# Tuning an antibody Fv against a bacterial MazF toxin

Target, annotated as transcriptional modulator of MazE/toxin MazF: MKRGDVVLAFYPFSSGIGGSRRPALVVQSDFYNDKLANVVIAQITTTAKNAHDRANIPISIGTPLGRQSGLLHDSVVSCINLATIHGGRIDRIIGCLSPDLMKSVDAGLRIALSL

Starting Fv: VH: QVQLQESGPGLVKPSETLSLTCTVSGGSISNYKYYWGWIRQPPGKGLEWIGSINSNLSPFYNPSLKSRVTISVDTSKNQFSLKMNSMTAADTAVYYCARSGVLRLRANPRRTVRVFDYWGQGTLVTVSS VL: QSALTQPPSVSGAPGQRVAISCTGSSAVINGNSPVHWYQQLPRTAPKLLIYGGSDRASGVPDRFSGSQSGTSASLVITGLQPEDEADYFCQSTYLYGSYQVFGTGTKVTVL

Folding the sequences together gives this model.
């Protein structure tokens, strides 16, 4: 599992109603991915509500690079919605973001965390 | 080498509860990379997934069976279990336990899939008065 | 009534080619829900044969091959041998869910 992987996981941003897996982005560094059972993820949603926020990174599946994510719908990485989850909550890796999309995610994370 | 073995009664009366246990050897049930599943097969028929559990999560169930199925883990015994309430003749089947492991795809090694890579030998459960 | 449909049986003589289809909706066969195949020899547990649409599991002879396009998958056995007589099941995961779906199963008979 690497930084930039798109995973299907159980994580706390859903209403707490159990059962369903959702896409998430691995944002934890690979140094810690190799060492820890826990992983830091960013929420991925399909809602456009916060699409104008610079901490929200759109992913379009209309392009080959966007389809590399494994997402089935146009989506948004929400850099303000971060969680640490146990690796056992990760079902599988469905794809990854391109280096260019990850540069955008990096910028969104800096804004979200004032770094 | 991981091995799985089902144990439990081979005969259950109608309306009673089936209780099966799967003992895992050659590996740890608390390894969070794996899911542990129950799959059944009525005689001469196909495979039906009942549910799966990871030691760190609540179990996942087949929606058609969810109301009468409980899967649990006992990490101290390296076992996981199936309970199925309100058994009927239609529940007569061979019951398998299996491990769900992760494999990388050759064409895209960043992607993974889950497969049932190790199976128990199966145990026949007959529902009869 | 499974969400993955297979023919009930196929047959072939030794050395021939047989193909087994597996069809479903886009909810069960798609890029994130690729099809896996299991072989079940008589009176034994199933064994993983093909995963991810086309990847052979360890120790599986190359006469077994898998492919997937759209909402269909196929298992092909070339050079059919008597020991290939078995039941074959496709399997996938329902889209974004945890629900595991097995196909209806196909009996391969070697004539």
């Amino acid at each position: 599992m690497k930084r930039g992987d798109v995973v299907l996981a159980f994580y706390p941003f859903s209403s707490g109603i159990g059962g369903s897996r959702r896409p998430a982005l691995v944002v934890q560094s690979d140094f810690y991915n190799d060492k820890l059972a826990n992983v830091v993820i960013a929420q991925i949603t399909t809602t456009a509500k916060n699409a104008h926020d610079r901490a929200n990174i759109p992913i379009s599946i209309g392009t080959p690079l966007g389809r590399q994510s494994g997402l089935l719908h146009d989506s948004v990485v929400s850099c303000i919605n971060l969680a640490t989850i146990h690796g056992g909550r990760i079902d599988r890796i469905i794809g990854c973001l391109s280096p260019d999309l990850m540069k955008s995610v990096d910028a969104g994370l800096r804004i979200a965390l004032s770094l | 080498q991981v091995q799985l073995q089902e144990s439990g009664p081979g005969l259950v009366k109608p309306s009673e509860t089936l209780s099966l246990t799967c003992t895992v050897s050659g590996g740890s049930i608390s390894n969070y990379k794996y899911y542990w599943g129950w799959i059944r097969q009525p005689p001469g028929k196909g495979l039906e997934w009942i549910g799966s559990i990871n030691s760190n999560l609540s179990p996942f169930y087949n929606p058609s069976l969810k109301s009468r199925v409980t899967i649990s883990v006992d990490t101290s015994k390296n076992q996981f279990s199936l309970k199925m309430n309100s058994m009927t003749a239609a529940d007569t089947a061979v019951y398998y336990c299996a491990r769900s492991g992760v494999l990388r795809l050759r064409a895209n090694p960043r992607r993974t899939v889950r497969v049932f890579d190790y199976w128990g030998q199966g145990t026949l459960v007959t529902v009869s008065s | 009534q499974s969400a993955l449909t297979q023919p009930p049986s196929v047959s072939g003589a030794p050395g021939q080619r047989v193909a087994i289809s597996c069809t479903g909706s886009s909810a069960v066969i798609n890029g994130n829900s690729p099809v896996h195949w299991y072989q079940q020899l008589p009176r034994t547990a199933p064994k993983l044969l093909i995963y991810g649409g086309s990847d052979r599991a360890s120790g599986v002879p190359d006469r077994f091959s898998g492919s997937q396009s759209g909402t269909s998958a196929s298992l092909v056995i070339t050079g059919l041998q008597p020991e290939d007589e078995a039941d074959y099941f496709c399997q996938s995961t329902y889209l974004y869910g945890s629900y595991q779906v097995f196909g209806t199963g196909t009996k391969v008979t070697v004539l």

The heavy chain (HC) met target residues 86–89 through its first two binding loops and ran CDR-H3 along the strand from Asp91 to Cys96. The light chain (LC) reached the target's Leu8, Pro23, Gly70, Leu72, Arg92 and Ile94.

Binder residues are marked HC or LC and numbered sequentially along each chain; unmarked residues belong to the target. Each mutant was compared with the parent sequence, the best design up to that point. All structures and binding outcomes came from prediction, not measurement.

## LC Gly31Lys and LC Thr93Asp

Together, LC Gly31Lys and LC Thr93Asp were predicted to improve binding, and both were carried forward. The lysine lay against Gly70 and Leu72, where glycine had made no lasting contact. The threonine had only grazed Arg92, whereas the aspartate formed salt bridges to both Arg21 and Arg92, despite the like charge of nearby Asp91. Either swap could have supplied the gain.

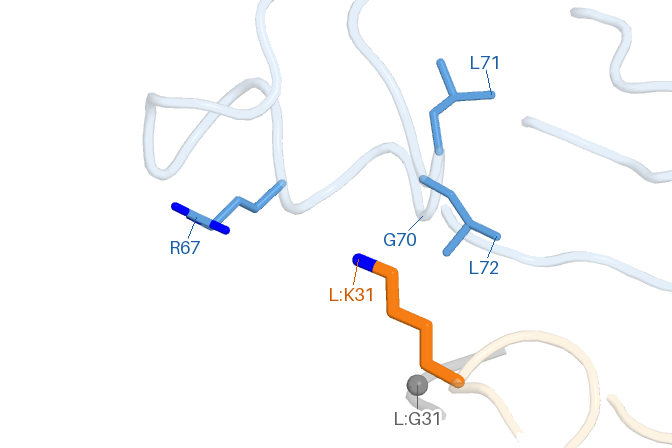
LC Gly31Lys, old residue in gray and new in orange, with target Arg67, Gly70, Leu71 and Leu72 in blue. Each close-up shows one of several predicted models, with close polar atoms joined by dashes; the text goes by what most predictions agree on, which may be fewer bonds.

## HC Val102Ile

HC Val102Ile was predicted to be harmless but no help, and was not kept. The valine had only brushed Asp91 and the isoleucine found no steady partner, suggesting that little depended on this contact.

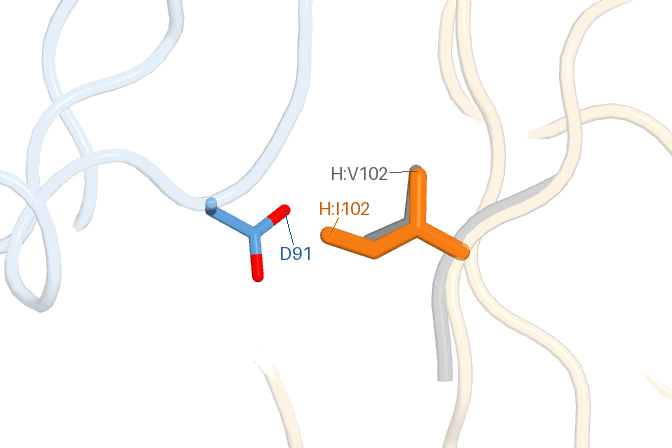
HC Val102Ile with target Asp91.

## LC Leu95Ile

LC Leu95Ile came out about level in the prediction, so the parent sequence stood. Both isomers rested on Leu8 and hydrogen-bonded to Arg21 through their backbone. Neighboring LC Tyr96 lost its backbone bond to Arg21 at no evident cost.

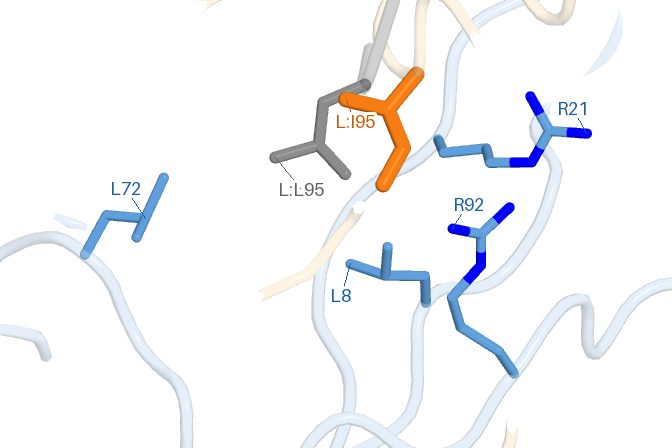
LC Leu95Ile with target Leu8, Arg21, Leu72 and Arg92.

## LC Tyr94Ser and LC Ser98Arg

Pairing LC Tyr94Ser with LC Ser98Arg gave a predicted loss. LC 94 gave up its backbone bond to Arg21, and LC 98 traded packing against Phe10 for glancing contact with Gly19, Ser20 and Arg21. A positive charge near Arg21 may have been unwelcome, though the swaps were not separated.

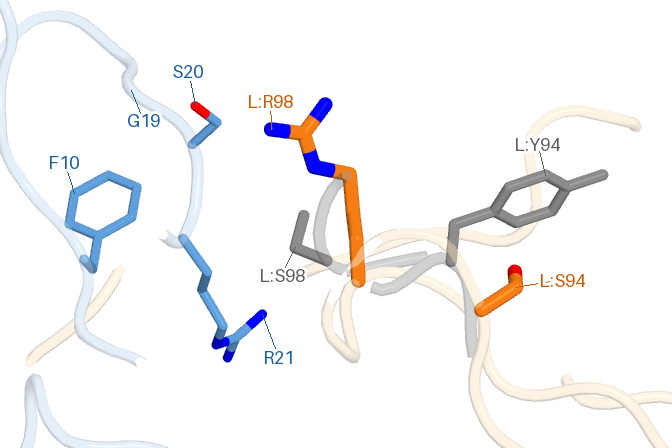
LC Ser98Arg and LC Tyr94Ser with target Phe10, Gly19, Ser20 and Arg21.

## HC Arg114Gly and LC Ser98Asp

The mutant carrying HC Arg114Gly and LC Ser98Asp fell far behind in the prediction. Glycine erased the arginine's salt bridge, hydrogen bond and packing with Asp91, plausibly the larger cost. The aspartate left Phe10 for Gly19 and the Ser20 backbone, and may have shared the blame.

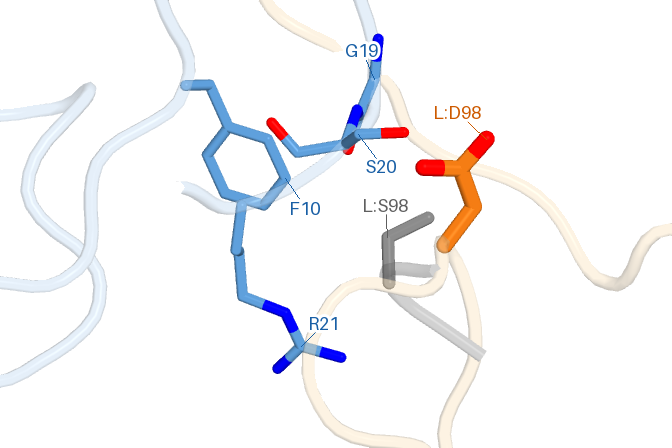
LC Ser98Asp with target Phe10, Gly19, Ser20 and Arg21.

## LC Ser33Asp and LC Tyr96Leu

LC Ser33Asp with LC Tyr96Leu was predicted to impair binding severely. The aspartate gained a salt bridge to Arg92, but the leucine lacked the tyrosine's backbone pairing with Arg21. That pairing had been lost harmlessly before, so the contacts did not fully explain the drop.

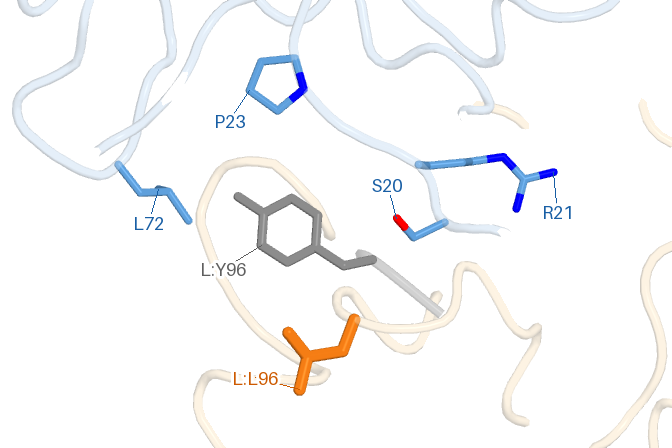
LC Tyr96Leu with target Ser20, Arg21, Pro23 and Leu72.

## HC Arg104Gly and LC Asp93Ile

Combining HC Arg104Gly and LC Asp93Ile was predicted to be harmful. The arginine had scarcely reached Met1, while the aspartate had bridged Arg21 and Arg92. Uncharged isoleucine could keep neither bridge, making it the likelier cause.

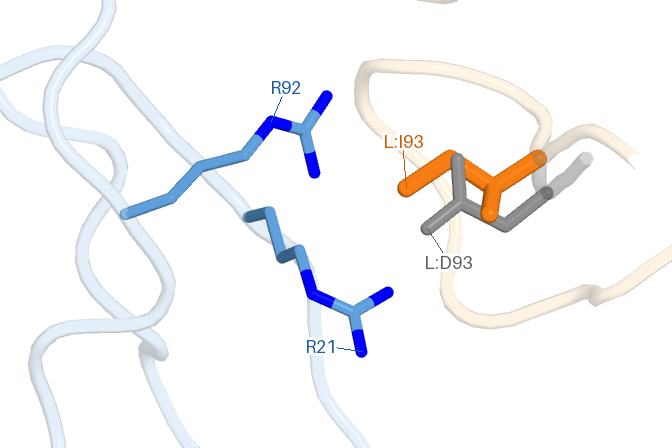
LC Asp93Ile with target Arg21 and Arg92.

## HC Thr112Leu and LC Leu95Ile

HC Thr112Leu plus LC Leu95Ile produced a large predicted loss. HC Leu112 kept the backbone pairing with Ile93 but, having no hydroxyl, replaced the threonine's second hydrogen bond with packing. Backbone bonding to Arg21 also shifted from LC 95 and LC 96 to LC Gly97. Since LC Leu95Ile alone had been neutral, the HC swap or the combination was probably responsible.

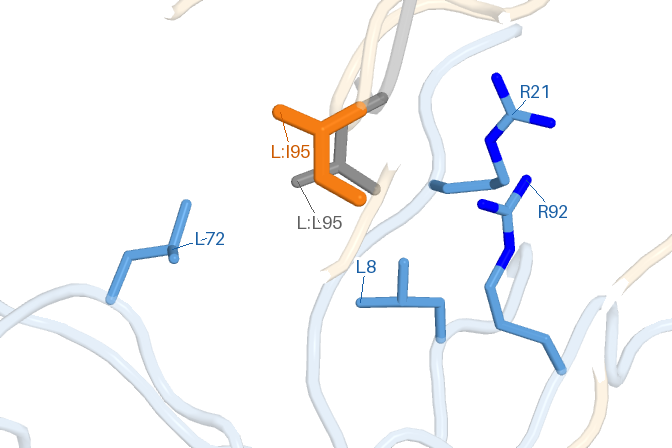
LC Leu95Ile with target Leu8, Arg21, Leu72 and Arg92.

## LC Asn32Phe and LC Tyr96His

With LC Asn32Phe and LC Tyr96His, predicted binding was sharply impaired. Phenylalanine exchanged the asparagine's hydrogen bond to Gly70 for contact with Leu8 and Leu72, and HC Arg111 lost its bond to Ile94. The LC 96 backbone switched from Arg21 to Ser20. Crowding by the new phenyl ring or a displaced CDR-L3 could each have contributed.

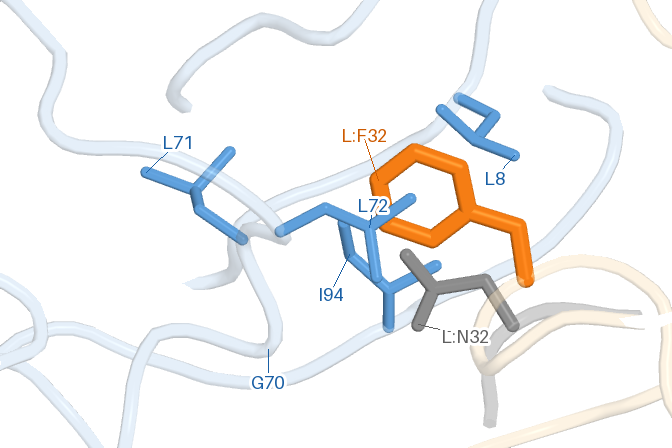
LC Asn32Phe with target Leu8, Gly70, Leu71, Leu72 and Ile94.

## LC Leu95Thr

LC Leu95Thr came out ahead in the prediction and joined the parent sequence. Threonine let go of Leu8 but kept the backbone bond to Arg21, while LC Tyr96 settled against Pro23 and Leu72. Isoleucine, also beta-branched, had not helped, so smaller size or polarity seemed the useful property.

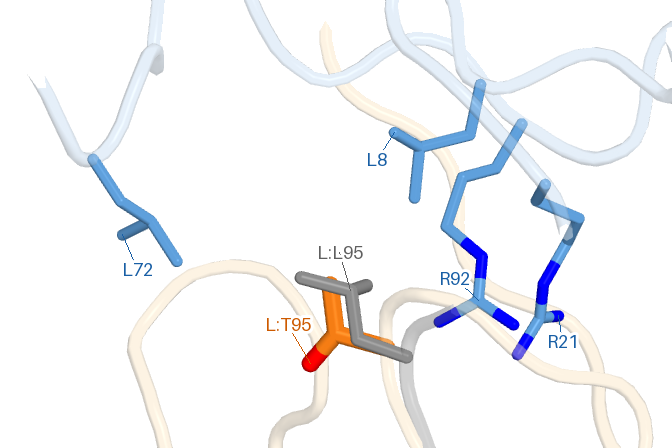
LC Leu95Thr with target Leu8, Arg21, Leu72 and Arg92.

## LC Ser33Thr and LC Asp93Ala

The LC Ser33Thr and LC Asp93Ala mutant came out behind in the prediction. Threonine skimmed Arg92 just as serine had, but alanine removed both salt bridges, and LC Tyr94 lost its bond to Arg21. This again pointed to the carboxylate at LC 93.

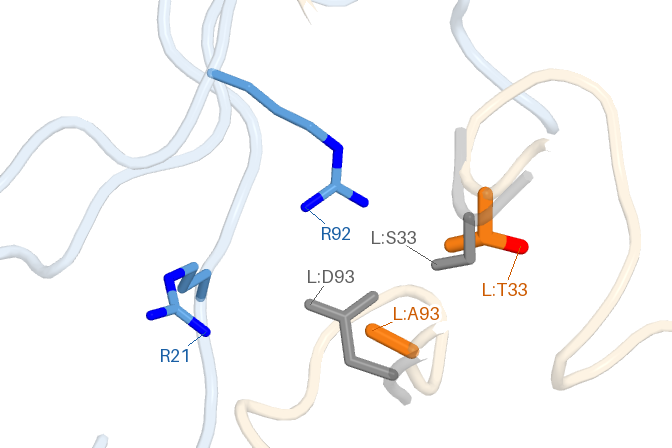
LC Asp93Ala and LC Ser33Thr with target Arg21 and Arg92.

## HC Tyr35His and HC Asn56Ser

HC Tyr35His and HC Asn56Ser left predicted binding essentially unchanged and were not retained. Histidine dropped the tyrosine's faint contacts with Gly88 and Asp91, and the shorter serine loosened the packing on His86. Those contacts apparently contributed little.

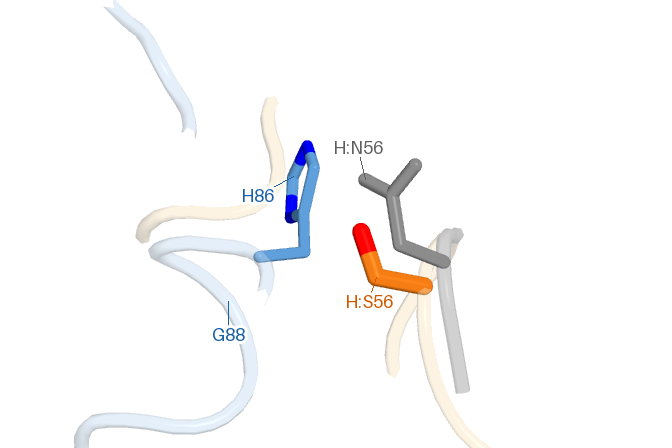
HC Asn56Ser with target His86 and Gly88.

## LC Asn32Val and LC Ser98Gly

LC Asn32Val with LC Ser98Gly yielded a predicted gain, and this mutant became the parent sequence. Valine gave up the Gly70 hydrogen bond and added Leu72 to the existing Ile94 contact, a reasonable match of aliphatic surfaces. Glycine, like the serine before it, hardly met the target. New hydrogen bonds linked LC Lys31 to the Leu71 backbone and HC Tyr35 to Asp91. Neither swap was tested alone.

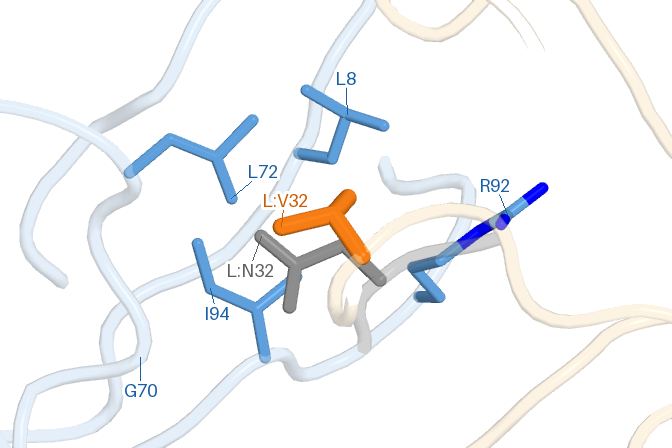
LC Asn32Val with target Leu8, Gly70, Leu72, Arg92 and Ile94.

## LC Tyr96Trp

LC Tyr96Trp was neutral in the prediction, and the tyrosine stayed. Tryptophan preserved the backbone pairing with Arg21 and spread its larger ring over Leu8, Pro23 and Leu72, yet the added packing brought no clear benefit.

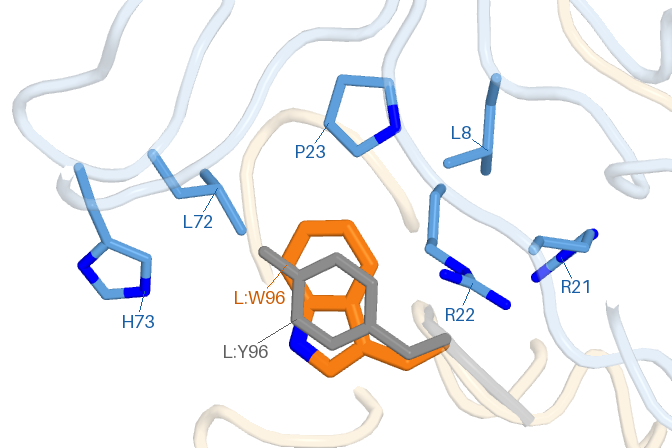
LC Tyr96Trp with target Leu8, Arg21, Arg22, Pro23, Leu72 and His73.

## LC Asp93Leu and LC Thr95His

Introducing LC Asp93Leu and LC Thr95His was predicted to be very harmful. Leucine forfeited both salt bridges, histidine leaned onto Leu72, and all three backbone bonds from LC 94–96 to Arg21 disappeared. New contacts from LC Tyr96 to Pro23 and Leu72 evidently could not compensate.

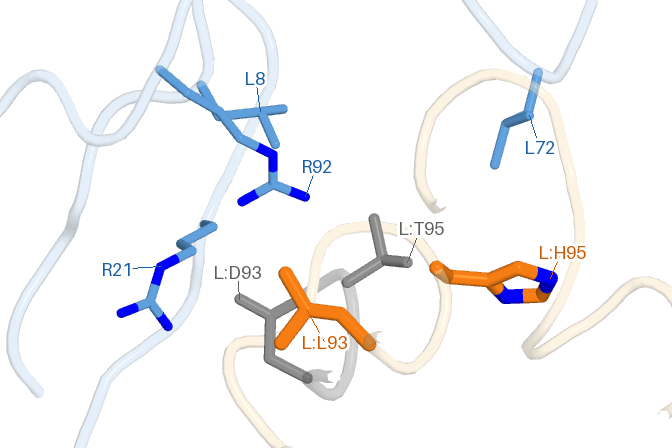
LC Thr95His and LC Asp93Leu with target Leu8, Arg21, Leu72 and Arg92.

## LC Ser33Phe and LC Tyr94Gln

For LC Ser33Phe with LC Tyr94Gln, the result was a predicted loss. Phenylalanine reached Leu8 where serine had merely grazed Arg92, but LC Lys31 came away from Leu71 and Leu72. Glutamine, like serine earlier at LC 94, lost the backbone bond to Arg21, hinting that the tyrosine helped position the loop.

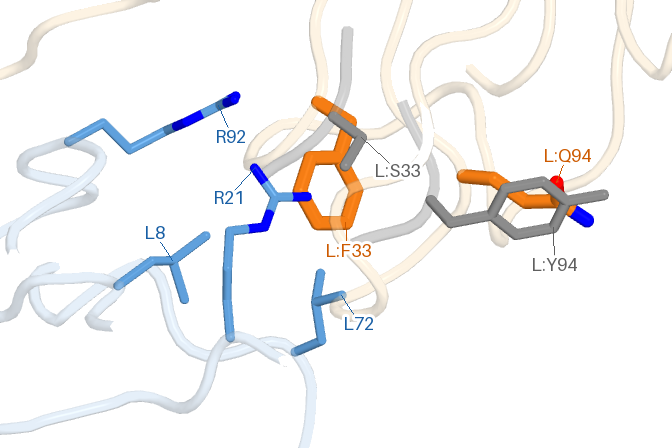
LC Ser33Phe and LC Tyr94Gln with target Leu8, Arg21, Leu72 and Arg92.

## What this target wanted

The best design carried LC Gly31Lys, LC Asn32Val, LC Thr93Asp, LC Leu95Thr and LC Ser98Gly on an unchanged HC. It came out far ahead of the start in the prediction, with a confidently modelled interface.

Final Fv: VH: QVQLQESGPGLVKPSETLSLTCTVSGGSISNYKYYWGWIRQPPGKGLEWIGSINSNLSPFYNPSLKSRVTISVDTSKNQFSLKMNSMTAADTAVYYCARSGVLRLRANPRRTVRVFDYWGQGTLVTVSS VL: QSALTQPPSVSGAPGQRVAISCTGSSAVINKVSPVHWYQQLPRTAPKLLIYGGSDRASGVPDRFSGSQSGTSASLVITGLQPEDEADYFCQSDYTYGGYQVFGTGTKVTVL

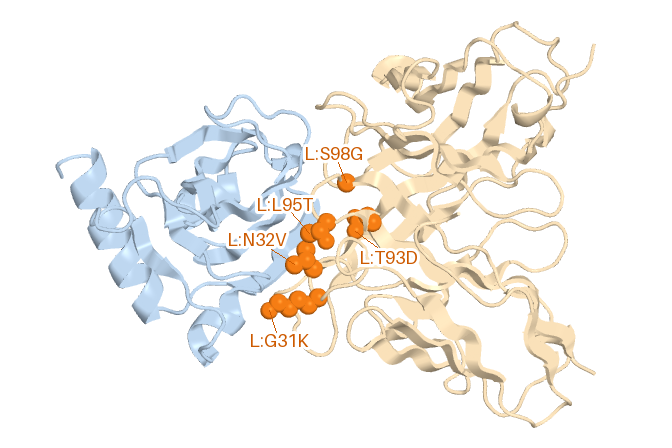
The final complex, target in pale blue and binder in pale orange, with side chains changed from the start as orange spheres.

On the HC, the predictions favored keeping a polar grip on the target strand: arginine at HC 114 against Asp91, and a threonine hydroxyl at HC 112 for the Ile93 backbone. HC Tyr32, HC Arg110 and HC Arg111 also made contacts but were never varied.

On the LC, they favored a carboxylate at LC 93 for Arg21 and Arg92, followed by a loop that offered its backbone to Arg21: tyrosine at LC 94, small polar threonine at LC 95, and tyrosine or tryptophan at LC 96. Lysine at LC 31 and compact, hydrophobic valine at LC 32 appeared to suit the surface around Leu72.

The predictions disfavored mutants that removed the salt bridges at HC 114 or LC 93, put phenylalanine at LC 32 or LC 33, placed leucine or histidine at LC 96, or added charge at LC 98. Because every predicted loss involved paired swaps, these warnings about individual positions remained inferences.